# Side chains at a strand edge: a minibinder for a Treponema YopX domain protein

The target is a YopX protein domain-containing protein from Treponema, possibly a single domain of it: MKVHIAYTHKDNGSGVWVDTNGKELTSDYCKGNEVFVTDKDGNEVQTKARFLHYTGKVFRDKDGQLLDDDIYKGGIILRFRNGRLDGEGEPAVETEDCHIEYWDKGELKEVVSDYMNHKEKWHNNMIQEVIIDKQ

The starting design is a 75-residue minibinder: MRYRLSITYRGEEFEREVDLNLPENPTDSEIVSFAVDVEADGETDALLFEVIVEPDGTTVEALDEDASGRLERLD

Modelled complex:
């Protein structure tokens, strides 16, 4: 199914990704879906990003401290720094099926997916470039 | 704070008591992440839960596709 998502701001100024109904994204937004966003030129393009629902979110451990750790679960590596998804120069997301996302302080910067055949460059929560490279 | 976490994982039900320091007066969305061990099929599996705390409510999500959870405050 094709789904379109958009980055918008709540009344308190916080940025959030929403679906076509204006509902904030959950972890299931990409499951079984082709996900589309508007790029810097106003065109609808497909994104392979799997963790956009984490954009700008603050994560804490069970003791209430800002999460500053790596989580390894189910073939996925998630790297958190100062309570936000952040790889500090390494990928913040890595999966067993060779999907990689680079995040800096809770904002997506790059997606590398489809075994290096699909790359996305991101800035300020907007796709700047999509490179598709058939091997 | 003490909570009862009710878990459904691969069609089986589990209960755990957890101590979580959830934000009491959040002004925006905050996520508290923690892991819980369950025994399924003779193996111990660590399930990752996220508690999304917002001014208008709290929800629980599991990272694992086969899992879900619900929290109750125990005081």

The site centers on a target strand running through Val58, Phe59 and Arg60. The binder's third strand pairs with it through backbone hydrogen bonds from Ile31 and Ser33. Around this pairing, binder Asp28, Glu30 and Asp64 form salt bridges with target Lys10, Arg60 and Lys73, respectively, and binder Glu50 hydrogen-bonds to target Tyr54.

Every structure and binding outcome here is computed, and none comes from measurement. Each variant mutates the current lead, initially the starting design, and is compared with it.

## p.Asp19Glu, p.Ser33Lys and p.Phe34Arg

Binder Asp19 and Phe34 graze target Lys62, while Ser33 pairs with the backbone of target Arg60. Computed binding goes down sharply, and the variant finds no reliable placement. New positive charges near target Arg60 and Lys62 may be repelled, though the mutations cannot be judged separately.

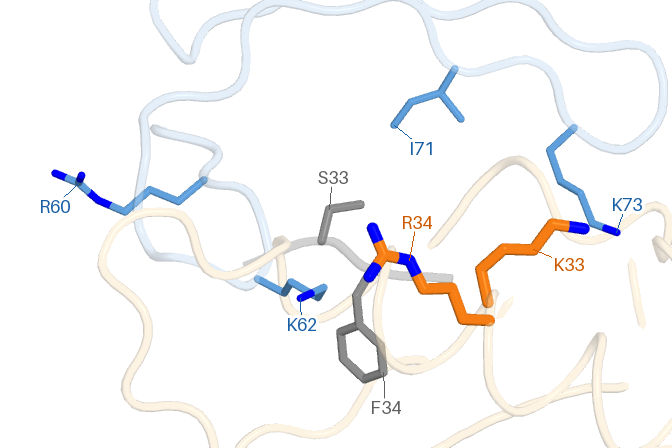
The p.Ser33Lys and p.Phe34Arg mutations, overlaid on the earlier pose near target Arg60 and Lys62, with old side chains gray, new ones orange and target residues blue. Dashes in these pictures mark polar contacts in a single prediction; some don't hold up in repeat predictions, and the text doesn't count them.

## p.Ser29Trp

Ser29, in a binder loop, lightly brushes target Lys10, Lys57 and Val58. Tryptophan is predicted to weaken binding greatly. No dependable complex emerges, perhaps because the rigid indole is too bulky for this spot.

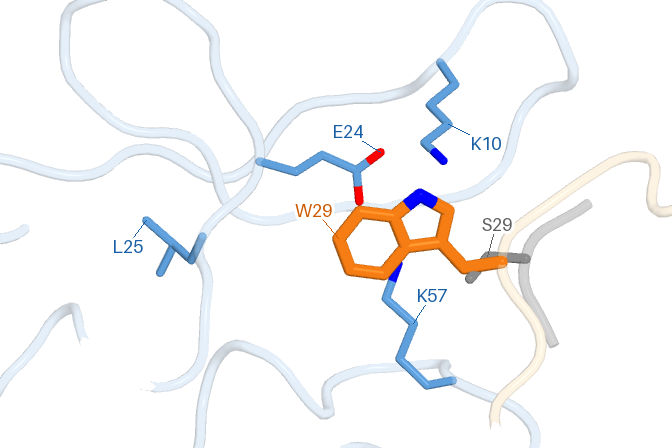
The p.Ser29Trp mutation near target Lys10, Glu24 and Lys57.

## p.Ala46Ser

Ala46, in the binder's fourth strand, hydrogen-bonds through its backbone to target Lys73. With serine, computed binding goes up, and the variant becomes the current lead. The backbone bond persists, and elsewhere binder Glu61 gains a hydrogen bond to target Ser27. The hydroxyl shows no new contact, so its benefit may be indirect.

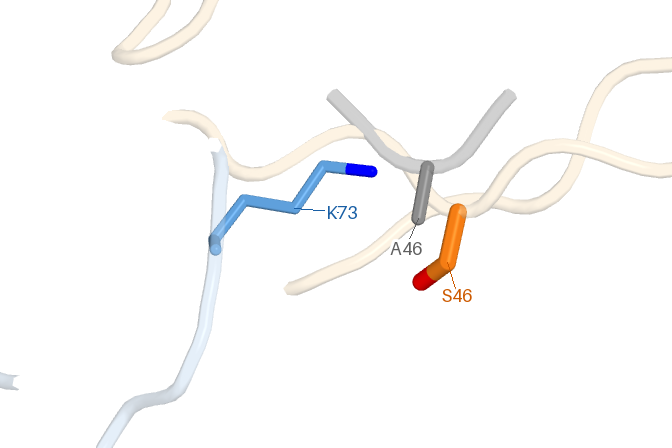
The p.Ala46Ser mutation beside target Lys73.

## p.Ser29Glu

In the current lead, binder Ser29 rests against target Lys57. Glutamate leaves computed binding essentially unchanged and is not kept. It forms a salt bridge with that lysine but also approaches target Glu24, so attraction and repulsion may cancel. Its flexible chain seems easier to accommodate than tryptophan.

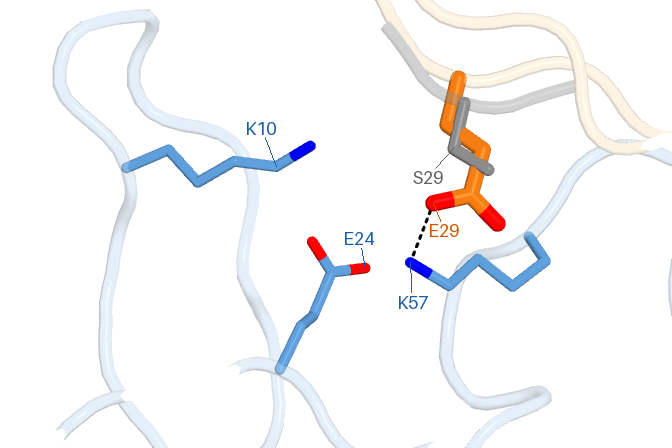
The p.Ser29Glu mutation near target Glu24 and Lys57.

## p.Ser33Phe

Binder Ser33 contributes backbone pairing with target Arg60. Phenylalanine is predicted to strengthen binding and is carried forward. The pairing survives, and the ring settles against target Phe59, Leu67 and Phe80. Binder Ile31 also gains contact with target Tyr54, as does binder Leu48 with target Lys73. The likely benefit is burial of a hydrophobic patch that serine is too small to cover.

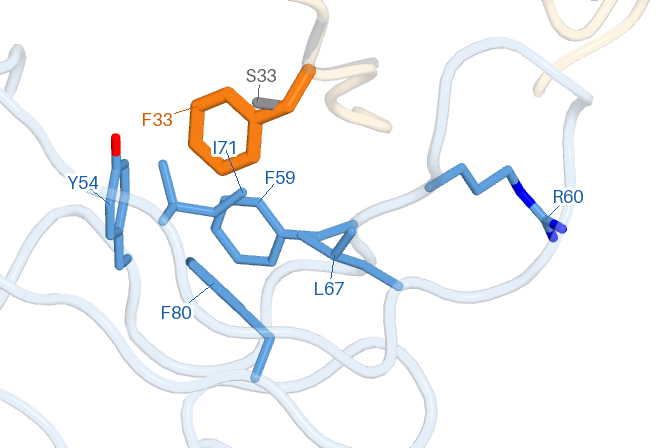
The p.Ser33Phe mutation among target Phe59, Leu67 and Phe80.

## p.Pro26Val, p.Ala40Leu and p.Asp64Glu

Binder Pro26 and Asp64 lie in loops and Ala40 in the third strand; none consistently touches the target in the current lead. Computed binding goes up, and all three mutations are kept. Glu64 now lies against target Lys73, while Val26 and Leu40 stay clear. Glutamate's longer reach may help, but so might changes within the binder.

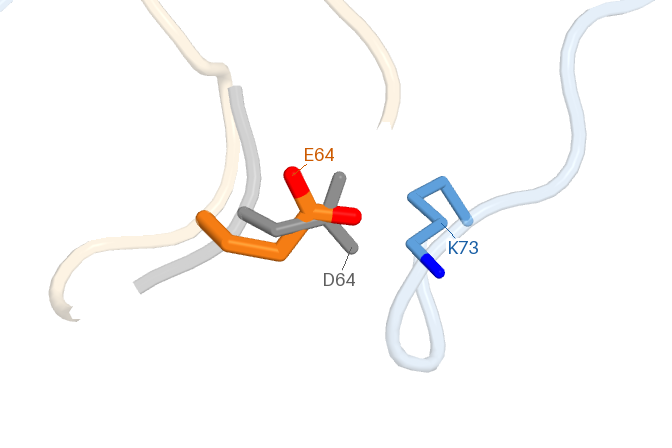
The p.Asp64Glu mutation beside target Lys73.

## p.Glu65Ile

Glu65, in a binder loop, makes glancing contact with target Lys31. Computed binding holds level, and the current lead stays. Isoleucine has no lasting partner on the target, suggesting that the original contact matters little.

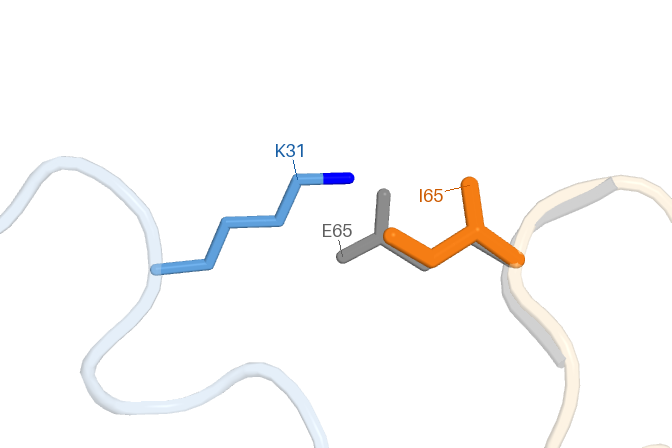
The p.Glu65Ile mutation near target Lys31.

## p.Asp28Asn, p.Glu30Met and p.Leu47Trp

Binder Asp28 engages target Lys10 and Ser14, Glu30 meets target Val58 and Arg60, and Leu47 skims target Lys73. Together the mutations are predicted to weaken binding severely, leaving no credible pose. Neutralizing the acids removes their capacity for salt bridges, a plausible cause, although the tryptophan could also contribute.

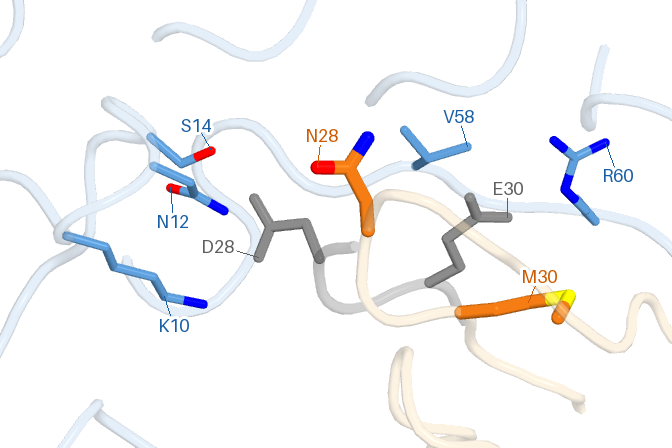
The p.Asp28Asn and p.Glu30Met mutations, overlaid on the earlier pose near target Lys10, Ser14 and Arg60.

## p.Leu20Tyr, p.Ile31Trp and p.Phe33Asp

Binder Leu20 leans on target Lys62. Ile31 contacts target Tyr54, Lys57 and Phe59, and Phe33 covers the hydrophobic patch. Computed binding goes down steeply, and the variant cannot be placed with confidence. Crowding by the larger rings, a charge on the patch, or both could disrupt the strand pairing.

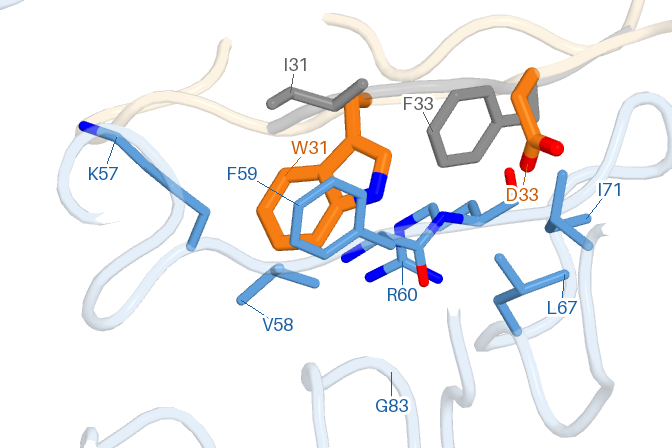
The p.Ile31Trp and p.Phe33Asp mutations, overlaid on the earlier pose near target Lys57, Phe59 and Leu67.

## p.Phe33Glu

Binder Phe33 sits against target Phe59, Leu67 and Phe80, and its backbone bonds to target Arg60 and Lys62. Glutamate alone is predicted to weaken binding drastically. No convincing complex forms, probably because nonpolar contact is lost and a carboxylate is costly to strip of water.

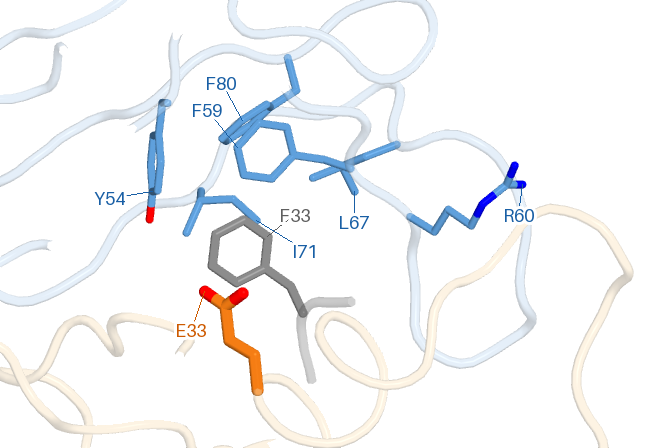
The p.Phe33Glu mutation, overlaid on the earlier pose among target Phe59, Leu67 and Phe80.

## p.Glu50Asp

Glu50, in the binder's fourth strand, hydrogen-bonds to target Tyr54. Shortening it sends computed binding far down. Aspartate keeps the hydrogen bond, but binder Phe33 loses its backbone bond to target Lys62. The shorter reach may pull the binder out of alignment, though the contacts hardly explain so large a drop.

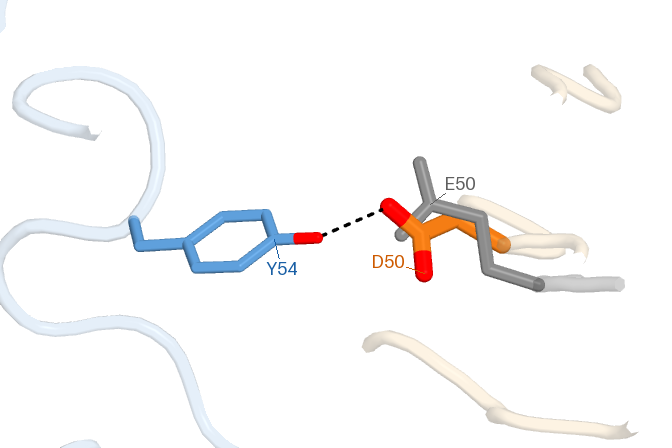
The p.Glu50Asp mutation beside target Tyr54.

## p.Phe33Asp, p.Glu39Pro and p.Ser46Arg

Binder Phe33 occupies the hydrophobic patch, Glu39 has no regular target partner, and Ser46 bonds through its backbone to target Lys73. Computed binding goes down. Asp33 still pairs with target Arg60 and touches target Ile71 but leaves the patch, and binder Ile31 loses target Tyr54. Arg46 retains the backbone bond, and Pro39 stays out of contact. Uncovering the patch probably costs something, though proline may also distort the strand.

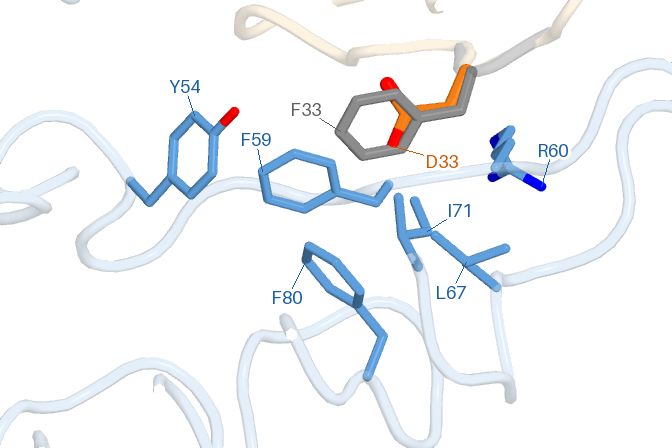
The p.Phe33Asp mutation near target Phe59, Leu67, Ile71 and Phe80.

## p.Val32Asp, p.Glu61Leu and p.Glu64Gln

Binder Val32 grazes target Arg60, Asp61 and Lys62, while binder Glu61 brushes target Ser27 and Glu64 meets target Lys73. The combination is predicted to weaken binding greatly and yields no trustworthy pose. Aspartate favors strands much less than valine and might unsettle the pairing edge, but the other mutations may share responsibility.

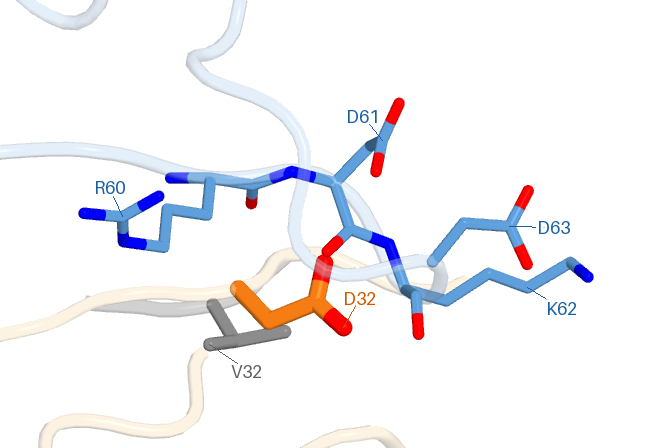
The p.Val32Asp mutation, overlaid on the earlier pose near target Arg60, Asp61 and Lys62.

## p.Phe33Leu

The ring of binder Phe33 contacts target Phe59, Leu67 and Phe80. With leucine, computed binding is about the same, and phenylalanine stays. Leucine reaches the same patch, while the backbone bond to target Lys62 drops out and nearby contacts shift. Hydrophobic bulk appears to matter more than aromaticity.

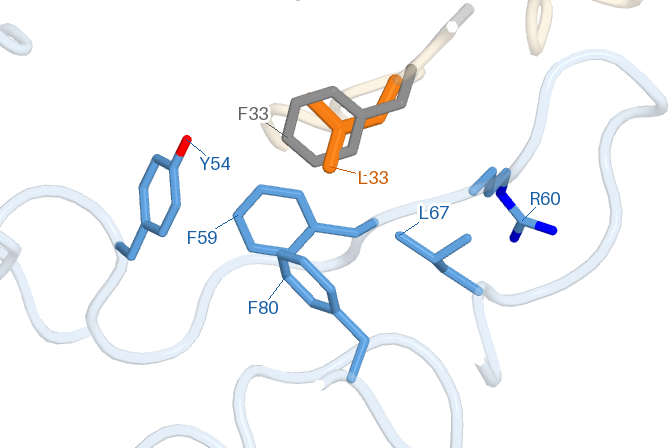
The p.Phe33Leu mutation among target Phe59, Leu67 and Phe80.

## p.Ser46Asn

Binder Ser46 holds target Lys73 through a backbone hydrogen bond. Asparagine makes no appreciable difference to computed binding and is not adopted. It has no persistent target contact, so that bond seems dispensable.

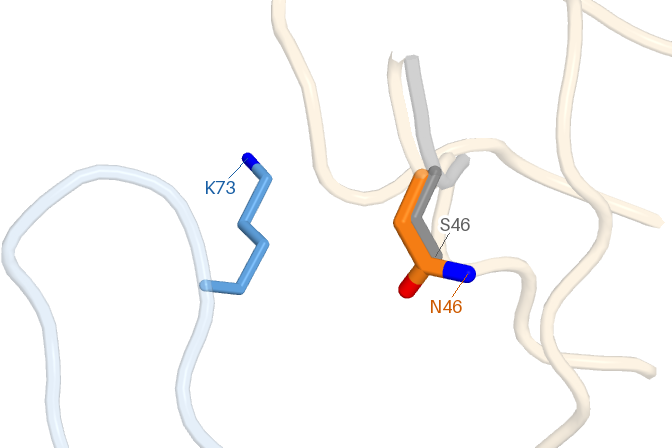
The p.Ser46Asn mutation near target Lys73.

## p.Glu61Asp

Glu61, in the binder's fifth strand, now only skims target Ser27. Computed binding stays much as it is, and so does the current lead. Aspartate hydrogen-bonds to the serine, but such a bond may do little more than replace one to water.

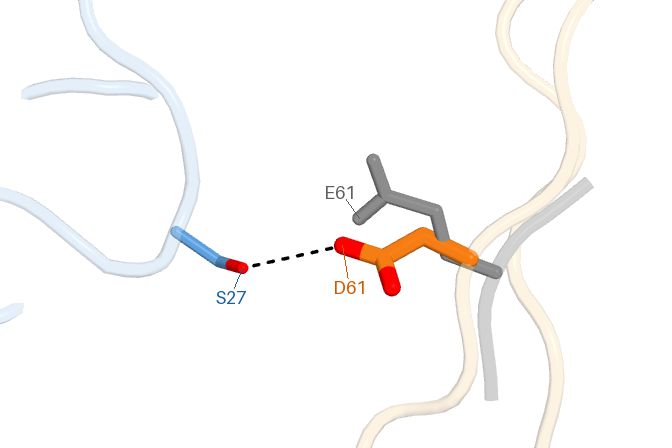
The p.Glu61Asp mutation beside target Ser27.

## p.Glu50Tyr

The carboxylate of binder Glu50 accepts a hydrogen bond from target Tyr54. Tyrosine is predicted to weaken binding by a wide margin. It merely grazes target Ser27 and Tyr54. Binder Phe33 gains contact with target Ile71, but Ile31 loses target Tyr54 and Leu48 loses target Lys73. Together with the aspartate result, this suggests that both glutamate's length and its chemistry matter.

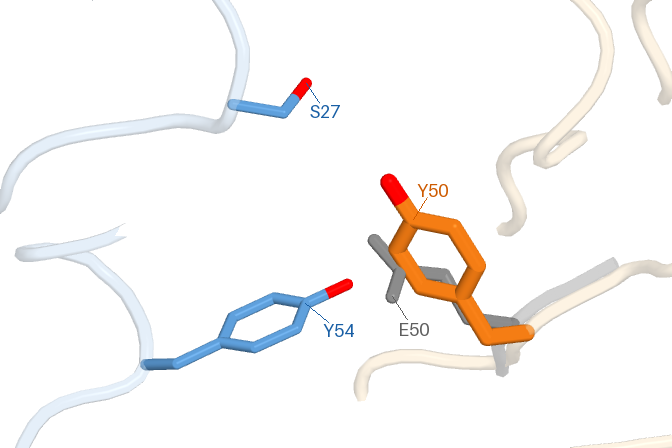
The p.Glu50Tyr mutation near target Ser27 and Tyr54.

## p.Glu12Arg

Glu12, in the binder's second strand, has no stable target contact. Reversing its charge leaves computed binding where it is, and the mutation is set aside. Arginine also stays clear of the target, which probably explains the indifference.

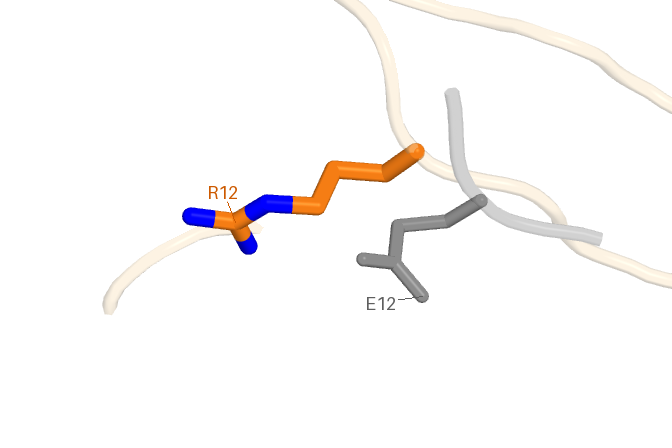
The p.Glu12Arg mutation, with no target residue close enough to draw.

## p.Asp19Asn, p.Ile31Val and p.Ser46Leu

Binder Asp19 brushes target Lys62, Ile31 lies against target Tyr54, Lys57 and Phe59, and Ser46 bonds to target Lys73. Computed binding goes down. Asn19 and Leu46 preserve their predecessors' contacts. Val31 keeps the strand pairing and target Phe59 but no longer reaches target Tyr54 or Lys57. The missing methyl group is a plausible cause, though it is not tested alone.

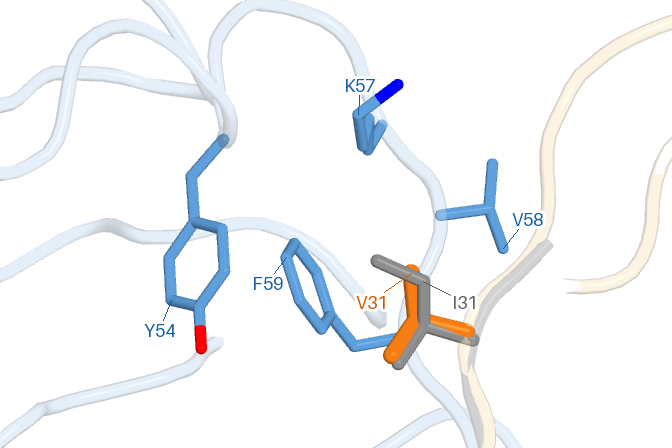
The p.Ile31Val mutation near target Tyr54, Lys57 and Phe59.

## The final design

The best design overall carries p.Pro26Val, p.Ser33Phe, p.Ala40Leu, p.Ala46Ser and p.Asp64Glu. Its interface is confidently modelled, and its computed binding is far above that of the starting design.

Its sequence is: MRYRLSITYRGEEFEREVDLNLPENVTDSEIVFFAVDVELDGETDSLLFEVIVEPDGTTVEALEEDASGRLERLD

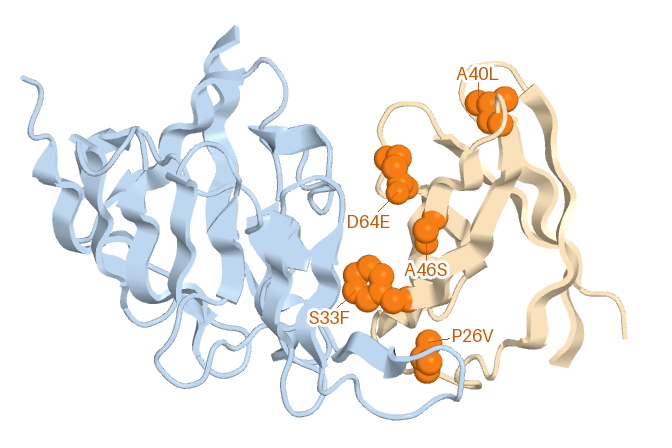
The final complex, with the target pale blue, the binder pale orange and side chains that differ from the start as orange spheres.

## What the target asks of a binder

The predictions favor a binder strand that pairs with the target backbone at Val58, Arg60 and Lys62. Binder position 33 needs a sizeable hydrophobic side chain, phenylalanine or leucine, over target Phe59, Leu67 and Phe80. Position 50 does best with glutamate facing target Tyr54.

Less certainly, since the evidence comes from combined mutations, they favor isoleucine at binder position 31, acids at 28 and 30 opposite target Lys10 and Arg60, and glutamate at 64 beside target Lys73. Serine or asparagine suits binder position 46, while 12, 61 and 65 tolerate the single changes tried.

The choices predicted to do harm are an acid at binder position 33, tryptophan at 29, and aspartate or tyrosine at 50. An added polar contact at the rim does not by itself promise stronger computed binding.